Side-chain replacements in a minibinder against a TrmB domain protein

Our target was the transcription regulator TrmB N-terminal domain-containing protein from the DPANN group.

Target sequence: MAELDVLSLRFREGGKHPLDSVLGPLERRVLDVLWAAPAPLRVREIHARLKDDSAQTSIAVMLDRLHDKGLVKRVAATGRGGTHYTYSPVASREETERKIVGRVVDRLIKTFGPSAVSYFDERFKKKR

Starting binder sequence: SEEKEKLFRKLMKIAEELYDGKISLEEAKEKVRKMAEKVGSDELKEIGLEVVYLYFWFIYKNQ

Predicted starting complex, target first:
Amino acid sequence: MAELDVLSLRFREGGKHPLDSVLGPLERRVLDVLWAAPAPLRVREIHARLKDDSAQTSIAVMLDRLHDKGLVKRVAATGRGGTHYTYSPVASREETERKIVGRVVDRLIKTFGPSAVSYFDERFKKKR
Amino acid sequence: SEEKEKLFRKLMKIAEELYDGKISLEEAKEKVRKMAEKVGSDELKEIGLEVVYLYFWFIYKNQ
């Protein structure tokens, strides 16, 4: 039987960052650009900062995926030349990492039910 | 489901052993693979490895 390499390959590619378990390489770089920016960015601005062969349309598709995952906000900005979308992260890098932890926990609860709920209740309660 | 309860406890024991420094990351991954192979569940393998990487990340963050 083929080896189970999906998670270890993903871990190897990103090293030690938990986001690498759920994000592809381009998604990760796009988020890094957004976390580094002091203000929301347009697709054009994100593209320029990536220094990547990806087309602007590919980055726009990626941003839609990140928006669907709840990782970026998309806001219409009205200005000269009409409506443009700007993008910003929903949360800080640290808060985003905590969201990923929550998704793993939710998956455990979905799969194992009360066993997982009881485990986490006990782990986080004071022991007196 | 009694069998699911047992599997969950086994998985969390592996993750806790990793967190406590009793086994390495590679040892934890291998234990998960063997557990999942025994049951014949690709889903358990996937979930188990996610948990192992999560606990490894907790170790990393605390350095």

All the structures and binding outcomes here were predicted by computation, and none came from an experiment.

1. Let's begin in the binder's third helix, with isoleucine in place of Phe56, whose ring rested against target Phe11. The mutant's affinity was estimated to be close to that of the starting design, which remained the parent sequence, the one on which the next replacement was made. Isoleucine found no lasting contact, and the binder shifted on the target. The pairing of those rings had apparently contributed little.

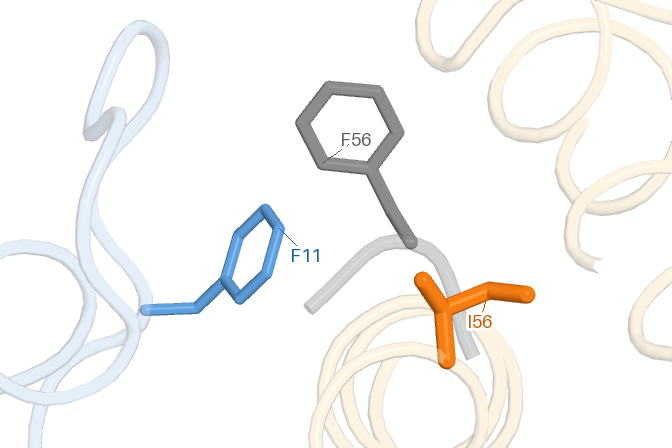
Isoleucine in place of binder Phe56, with target Phe11; in the close-ups, the old side chain is gray, the new one orange and target residues blue. In every panel, a dashed line is a polar contact in that particular model; the discussion ignores those that don't recur across predictions.

2. A turn farther along came glutamate in place of Tyr60, which lay against target Lys16. This made for a far better binder in the prediction, and the mutant became the parent sequence. Glu60 formed a salt bridge with Lys16, and the binder repositioned. Its Leu25 and Phe56 left target Phe11, Leu25 met target Lys16, Lys29 hydrogen-bonded to the backbone of target Gly15, and Arg33 paired with target Glu13. Matching the lysine's charge probably helped settle this whole target loop against the binder.

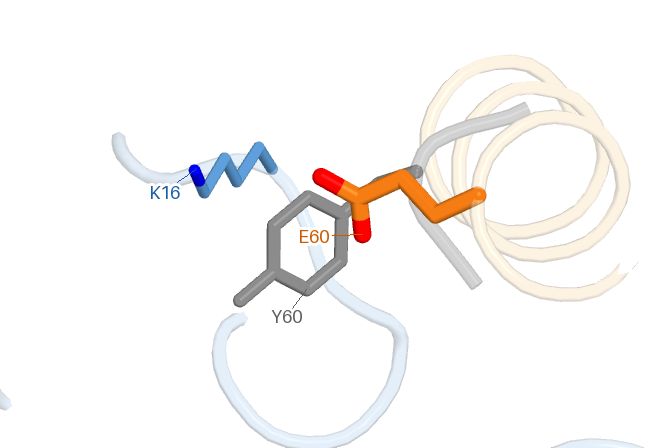
Glutamate in place of binder Tyr60, shown with target Lys16.

3. Next was alanine in place of Tyr53, in the middle of the third helix. In the new parent sequence, this tyrosine touched target Phe11, Gly15, Lys16, His17, Pro18 and Ser21, and hydrogen-bonded to the backbone of Gly14. With alanine, the binder was predicted to grip the target far less well. Ala53 touched only target Leu7 in a shifted arrangement, and binder Leu25 and Lys29 lost their hold on the loop. New packing on target Phe112 and Val104 did not compensate. A methyl group presumably could not support the loop as the broad ring had.

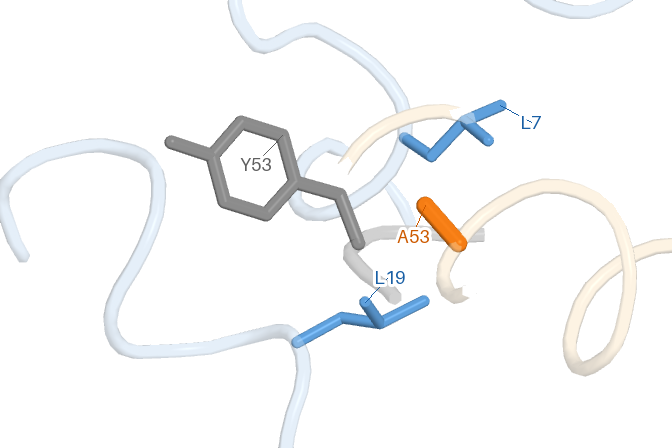
Alanine in place of binder Tyr53, with target Leu7 and Leu19 and the old binder overlaid on the new pose.

4. Over in the first helix, we had methionine in place of Leu11, which only grazed target Leu108 and Phe112. Computationally, this mutant bound comparably to the parent sequence, and it was not kept. Methionine did settle against Phe112, but exchanging one hydrophobic side chain for another at the edge of this patch seemed to add little.

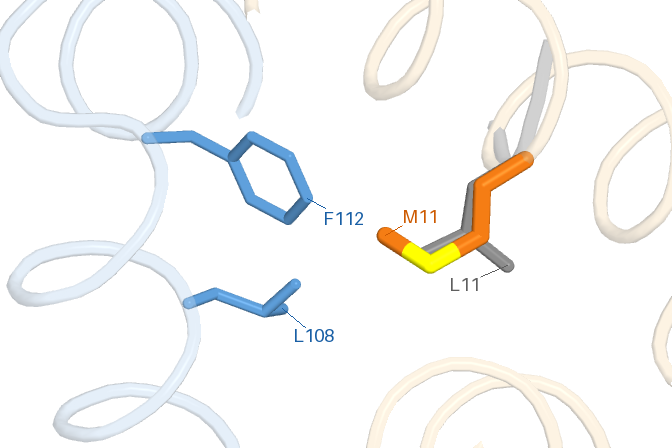
Methionine in place of binder Leu11, beside target Leu108 and Phe112.

5. The second helix received threonine in place of Lys29, the residue hydrogen-bonded to the backbone of target Gly15. The predicted outcome was a large loss of affinity. Threonine made no stable contact, the binder moved, and its Tyr53 came away from target Lys16, His17 and Ser21. The likely reading is that lysine's long reach and terminal amino group had helped hold the loop where the tyrosine could meet it.

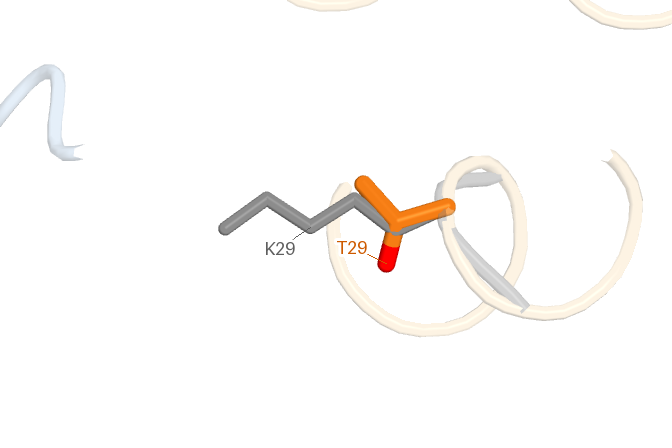
Threonine in place of binder Lys29, with the old binder superimposed on the new pose.

6. Back on the third helix came methionine in place of Glu50. The glutamate lay against target Phe11 and Val104 and formed salt bridges with Arg103 and Arg107. This mutant's estimated affinity was far lower than that of the parent sequence. Methionine preserved the packing but could not pair with the arginines. Binder Lys29, Lys45 and Tyr53 also lost polar links to target Gly15, Glu13 and Gly14, respectively. Hydrophobic contact alone appeared to be a poor substitute for charge here.

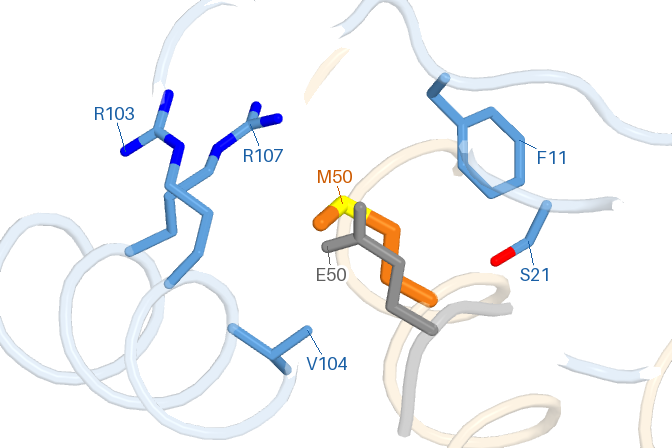
Methionine in place of binder Glu50, among target Phe11, Ser21, Arg103, Val104 and Arg107.

7. With valine in place of Glu50, the same packing and salt bridges were at stake. The replacement made for a far worse predicted binder. The modelling gave no reliable placement on the target, so we cannot say what valine touched. Loss of the negative charge is again a plausible cause, perhaps compounded by a short, branched side chain that suits helices less well.

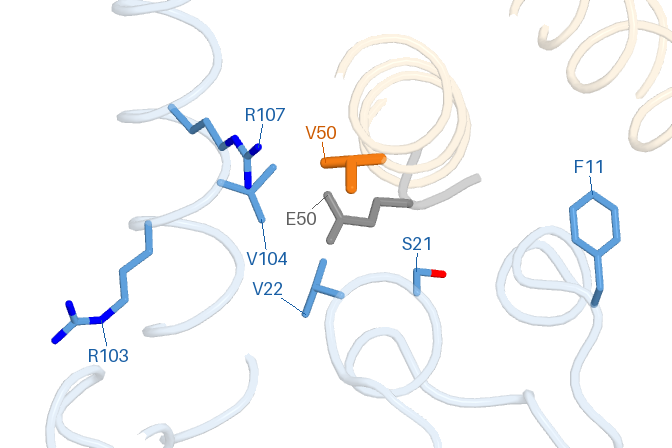
Valine in place of binder Glu50, with target residues including Phe11, Arg103, Val104 and Arg107.

8. Next door was phenylalanine in place of Leu49, which sat against target Phe11 and Glu13. With this replacement, the binder was expected to grip the target less well than the parent sequence did. Phenylalanine touched the same residues, so the contacts do not explain the decline. The rigid ring may simply have fitted less comfortably.

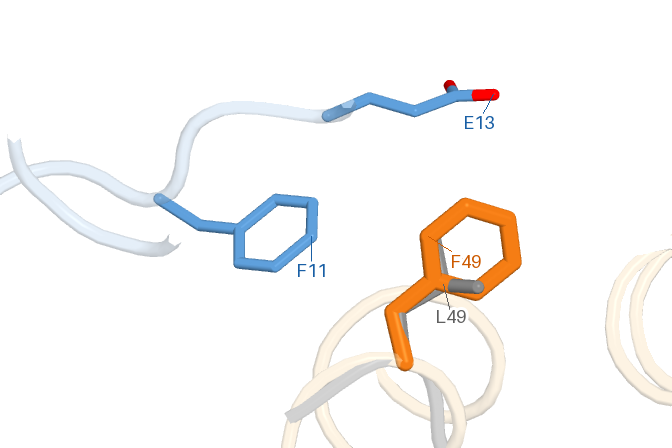
Phenylalanine in place of binder Leu49, alongside target Phe11 and Glu13.

9. Then came tryptophan in place of Glu60, the binder's salt-bridge partner for target Lys16. In the computation, this mutant bound much less favorably than the parent sequence. Tryptophan found no steady partner, and binder Leu25 and Lys29 lost their contacts with target Lys16 and Gly15. Binder Lys29 and Tyr53 picked up others around target Glu13, without rescuing the result. Tyrosine and tryptophan had now each fared far worse than glutamate, suggesting that charge mattered more here than aromatic surface.

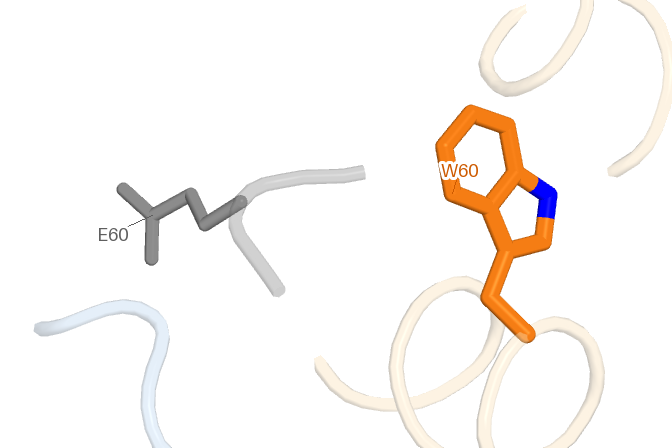
Tryptophan in place of binder Glu60, with the old binder laid over the new pose.

10. We return to the first helix for isoleucine in place of Phe8, whose ring nestled among target Phe112, Ser115, Ala116 and Tyr119. The prediction was essentially no change in affinity, and the parent sequence stayed. Isoleucine kept that packing apart from Ser115, while binder Glu16 and Tyr55 lost their hydrogen bonds to target Tyr119. This patch seemed to accept a sizeable hydrophobic side chain with or without a ring.

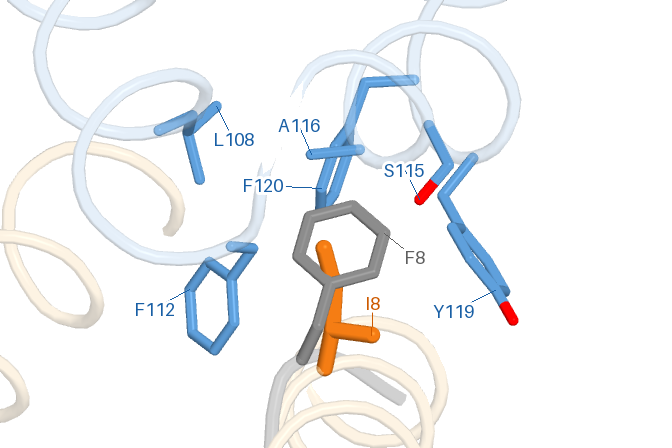
Isoleucine in place of binder Phe8, with target residues including Phe112, Ser115, Ala116 and Tyr119.

11. Another mutant carried tryptophan in place of Ile47, a third-helix residue tucked against target Arg107, Leu108 and Thr111. Its affinity was estimated to be far below that of the parent sequence. No dependable bound structure emerged, leaving the new contacts unknown. One reasonable guess is that the large ring could not fit where isoleucine had lain against the target helix.

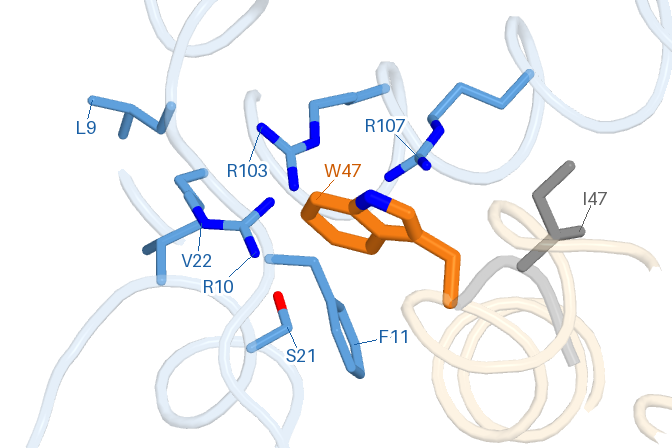
Tryptophan in place of binder Ile47, overlaid on the earlier design's pose, with target residues including Phe11, Arg103 and Arg107.

12. One turn along that binder helix was tryptophan in place of Val51, which touched target Leu108. In the model, this made for a much worse binder. Tryptophan kept the Leu108 contact and reached target Phe120, while binder Glu16 stopped packing against target Tyr119. Those changes hardly account for so large a drop, though crowding may have contributed. Notice that reaching more of the target did not improve the prediction.

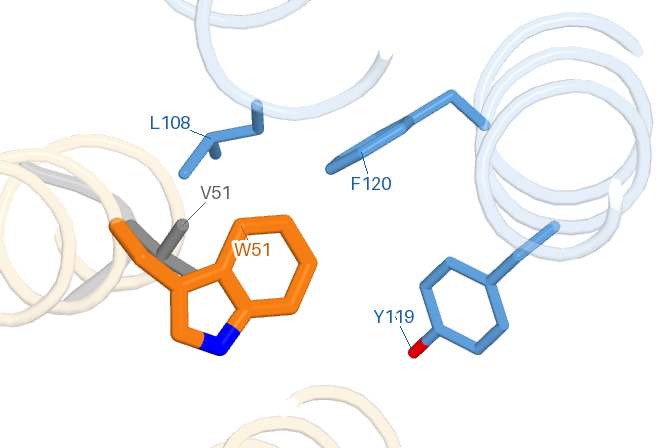
Tryptophan in place of binder Val51, with target Leu108, Tyr119 and Phe120 and the old binder overlaid on the new pose.

13. Now consider lysine in place of Glu46, also in the third helix, where glutamate leaned on target Phe11 and formed a salt bridge with Arg107. With the charge reversed, the binder's predicted grip was weaker. Lysine still touched Phe11, but the bridge was gone, as were the links from binder Ile47 to target Thr111 and from binder Glu60 to target Lys16. A new bridge between binder Lys61 and target Glu97 did not make up the difference. A positive charge was probably unwelcome so near the arginine.

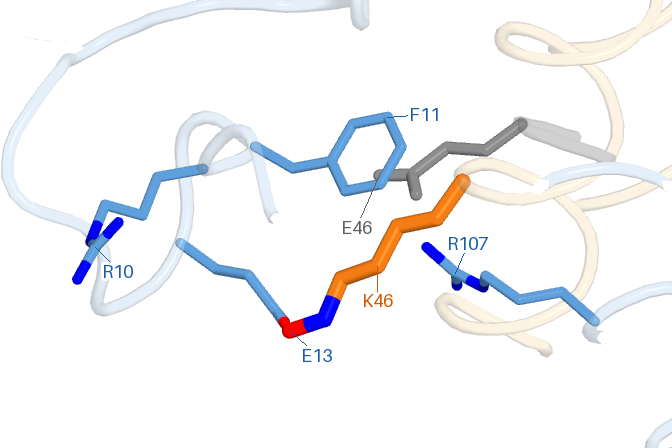
Lysine in place of binder Glu46, shown with target Arg10, Phe11, Glu13 and Arg107.

14. In the first helix came aspartate in place of Glu16. The glutamate both packed against and hydrogen-bonded to target Tyr119, and it paired with target Arg123. Computationally, the mutant bound about as well as the parent sequence, which was retained. Aspartate kept the hydrogen bond and salt bridge but gave up the packing, and binder Tyr55 lost its hydrogen bond to Tyr119. The shorter acid apparently did much the same job.

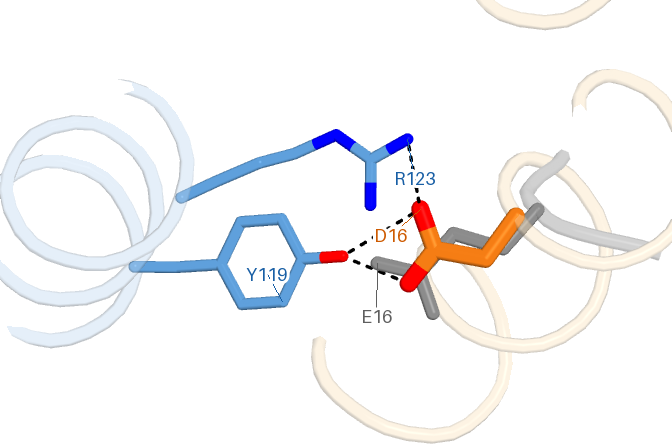
Aspartate in place of binder Glu16, beside target Tyr119 and Arg123.

15. Next we had glutamine in place of Glu50, the acid that touched target Phe11 and Val104 and bridged to Arg103 and Arg107. The predicted outcome was a loss of affinity, though a smaller one than with methionine or valine. Glutamine retained the packing and hydrogen-bonded to target Ser21 and Arg107, while binder Tyr53 gained a bond to the backbone of target Glu13. Taken together, these mutants suggested that neutral hydrogen bonds could recover only part of what the charge provided.

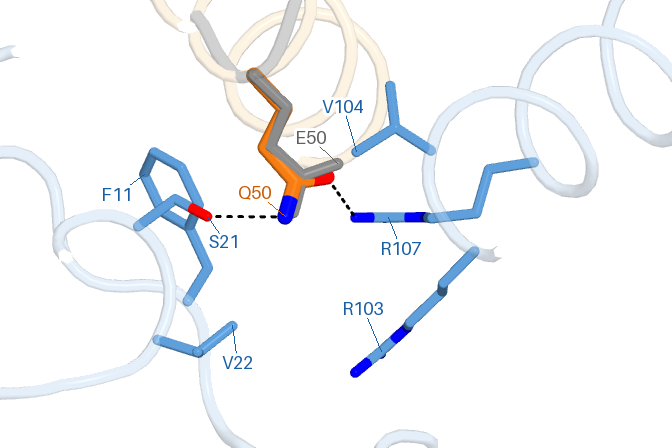
Glutamine in place of binder Glu50, among target Phe11, Ser21, Val22, Arg103, Val104 and Arg107.

16. On the second helix came leucine in place of Lys29, the hydrogen-bond donor to the backbone of target Gly15. The estimated affinity was far lower than that of the parent sequence. Leucine made no persistent contact, and binder Leu25, Lys45 and Glu46 parted from target Lys16, Glu13 and Phe11, respectively, although new contacts appeared along the target helix at Glu97, Val104 and Arg107. As with threonine, the likely trouble was the loss of a long polar tether to the loop.

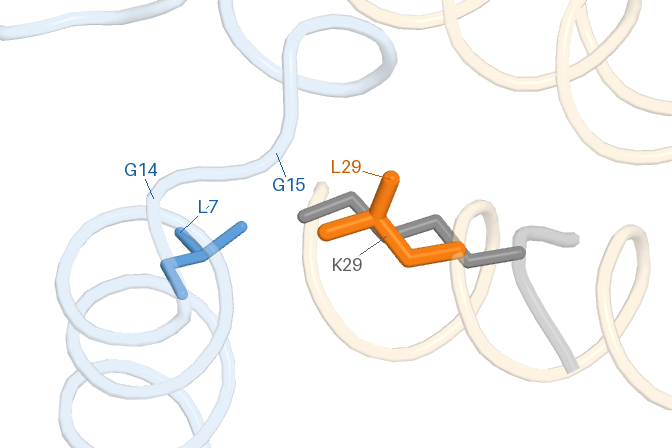
Leucine in place of binder Lys29, shown with target Leu7, Gly14 and Gly15.

17. In the third helix we had asparagine in place of Phe56, whose ring, in this parent sequence, lay against target Lys16. The replacement made for a better predicted binder and was carried forward. Asn56 hydrogen-bonded to the backbone of Lys16. Isoleucine here had changed little, albeit in the starting design, so the gain plausibly came from the new polar contact more than from removing the ring.

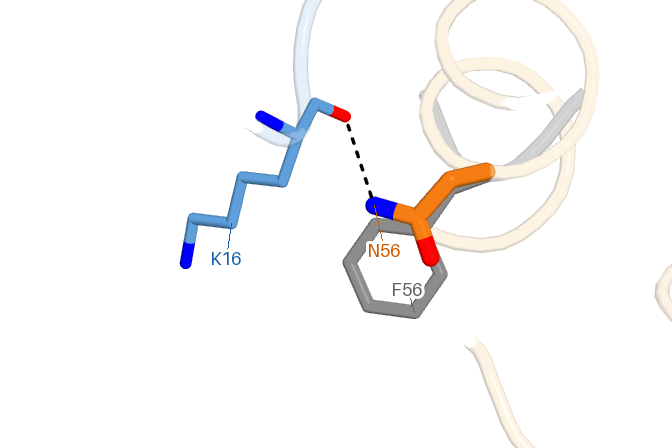
Asparagine in place of binder Phe56, beside target Lys16.

The best design overall thus carried glutamate in place of Tyr60 and asparagine in place of Phe56. It was predicted to bind far better than the starting design, and its interface was modelled with confidence.

Final binder sequence: SEEKEKLFRKLMKIAEELYDGKISLEEAKEKVRKMAEKVGSDELKEIGLEVVYLYNWFIEKNQ

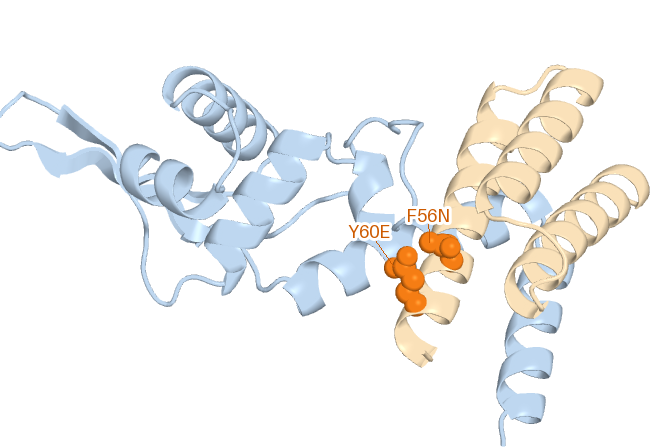
The whole final complex, with the target pale blue, the binder pale orange and the replaced side chains, Asn56 and Glu60, as orange spheres.

So what did this target want from a binder? Along its loop from Phe11 to His17, the predictions favored a large aromatic side chain, binder Tyr53, surrounded by well-placed polar groups. These included a long hydrogen-bond donor at position 29, an amide at 56 for the backbone of target Lys16, and an acid at 60 for that lysine's charge. Leucine was preferred to phenylalanine at binder position 49.

Along the target helix bearing Arg103 and Arg107, the predictions favored acids at binder positions 46 and 50, with compact hydrophobic residues at 47 and 51 against target Leu108. The region around target Phe112 and Tyr119 was more forgiving, accepting alternative hydrophobic residues at binder positions 8 and 11 and either acid at 16. Other binder residues, including Arg33, Lys45, Leu54 and Trp57, also met the target but were never varied.

The replacements to avoid, on these predictions, were those that stripped the ring from binder position 53, shortened the lysine at 29, removed or reversed the negative charges at 46, 50 and 60, or put tryptophan at 47 or 51.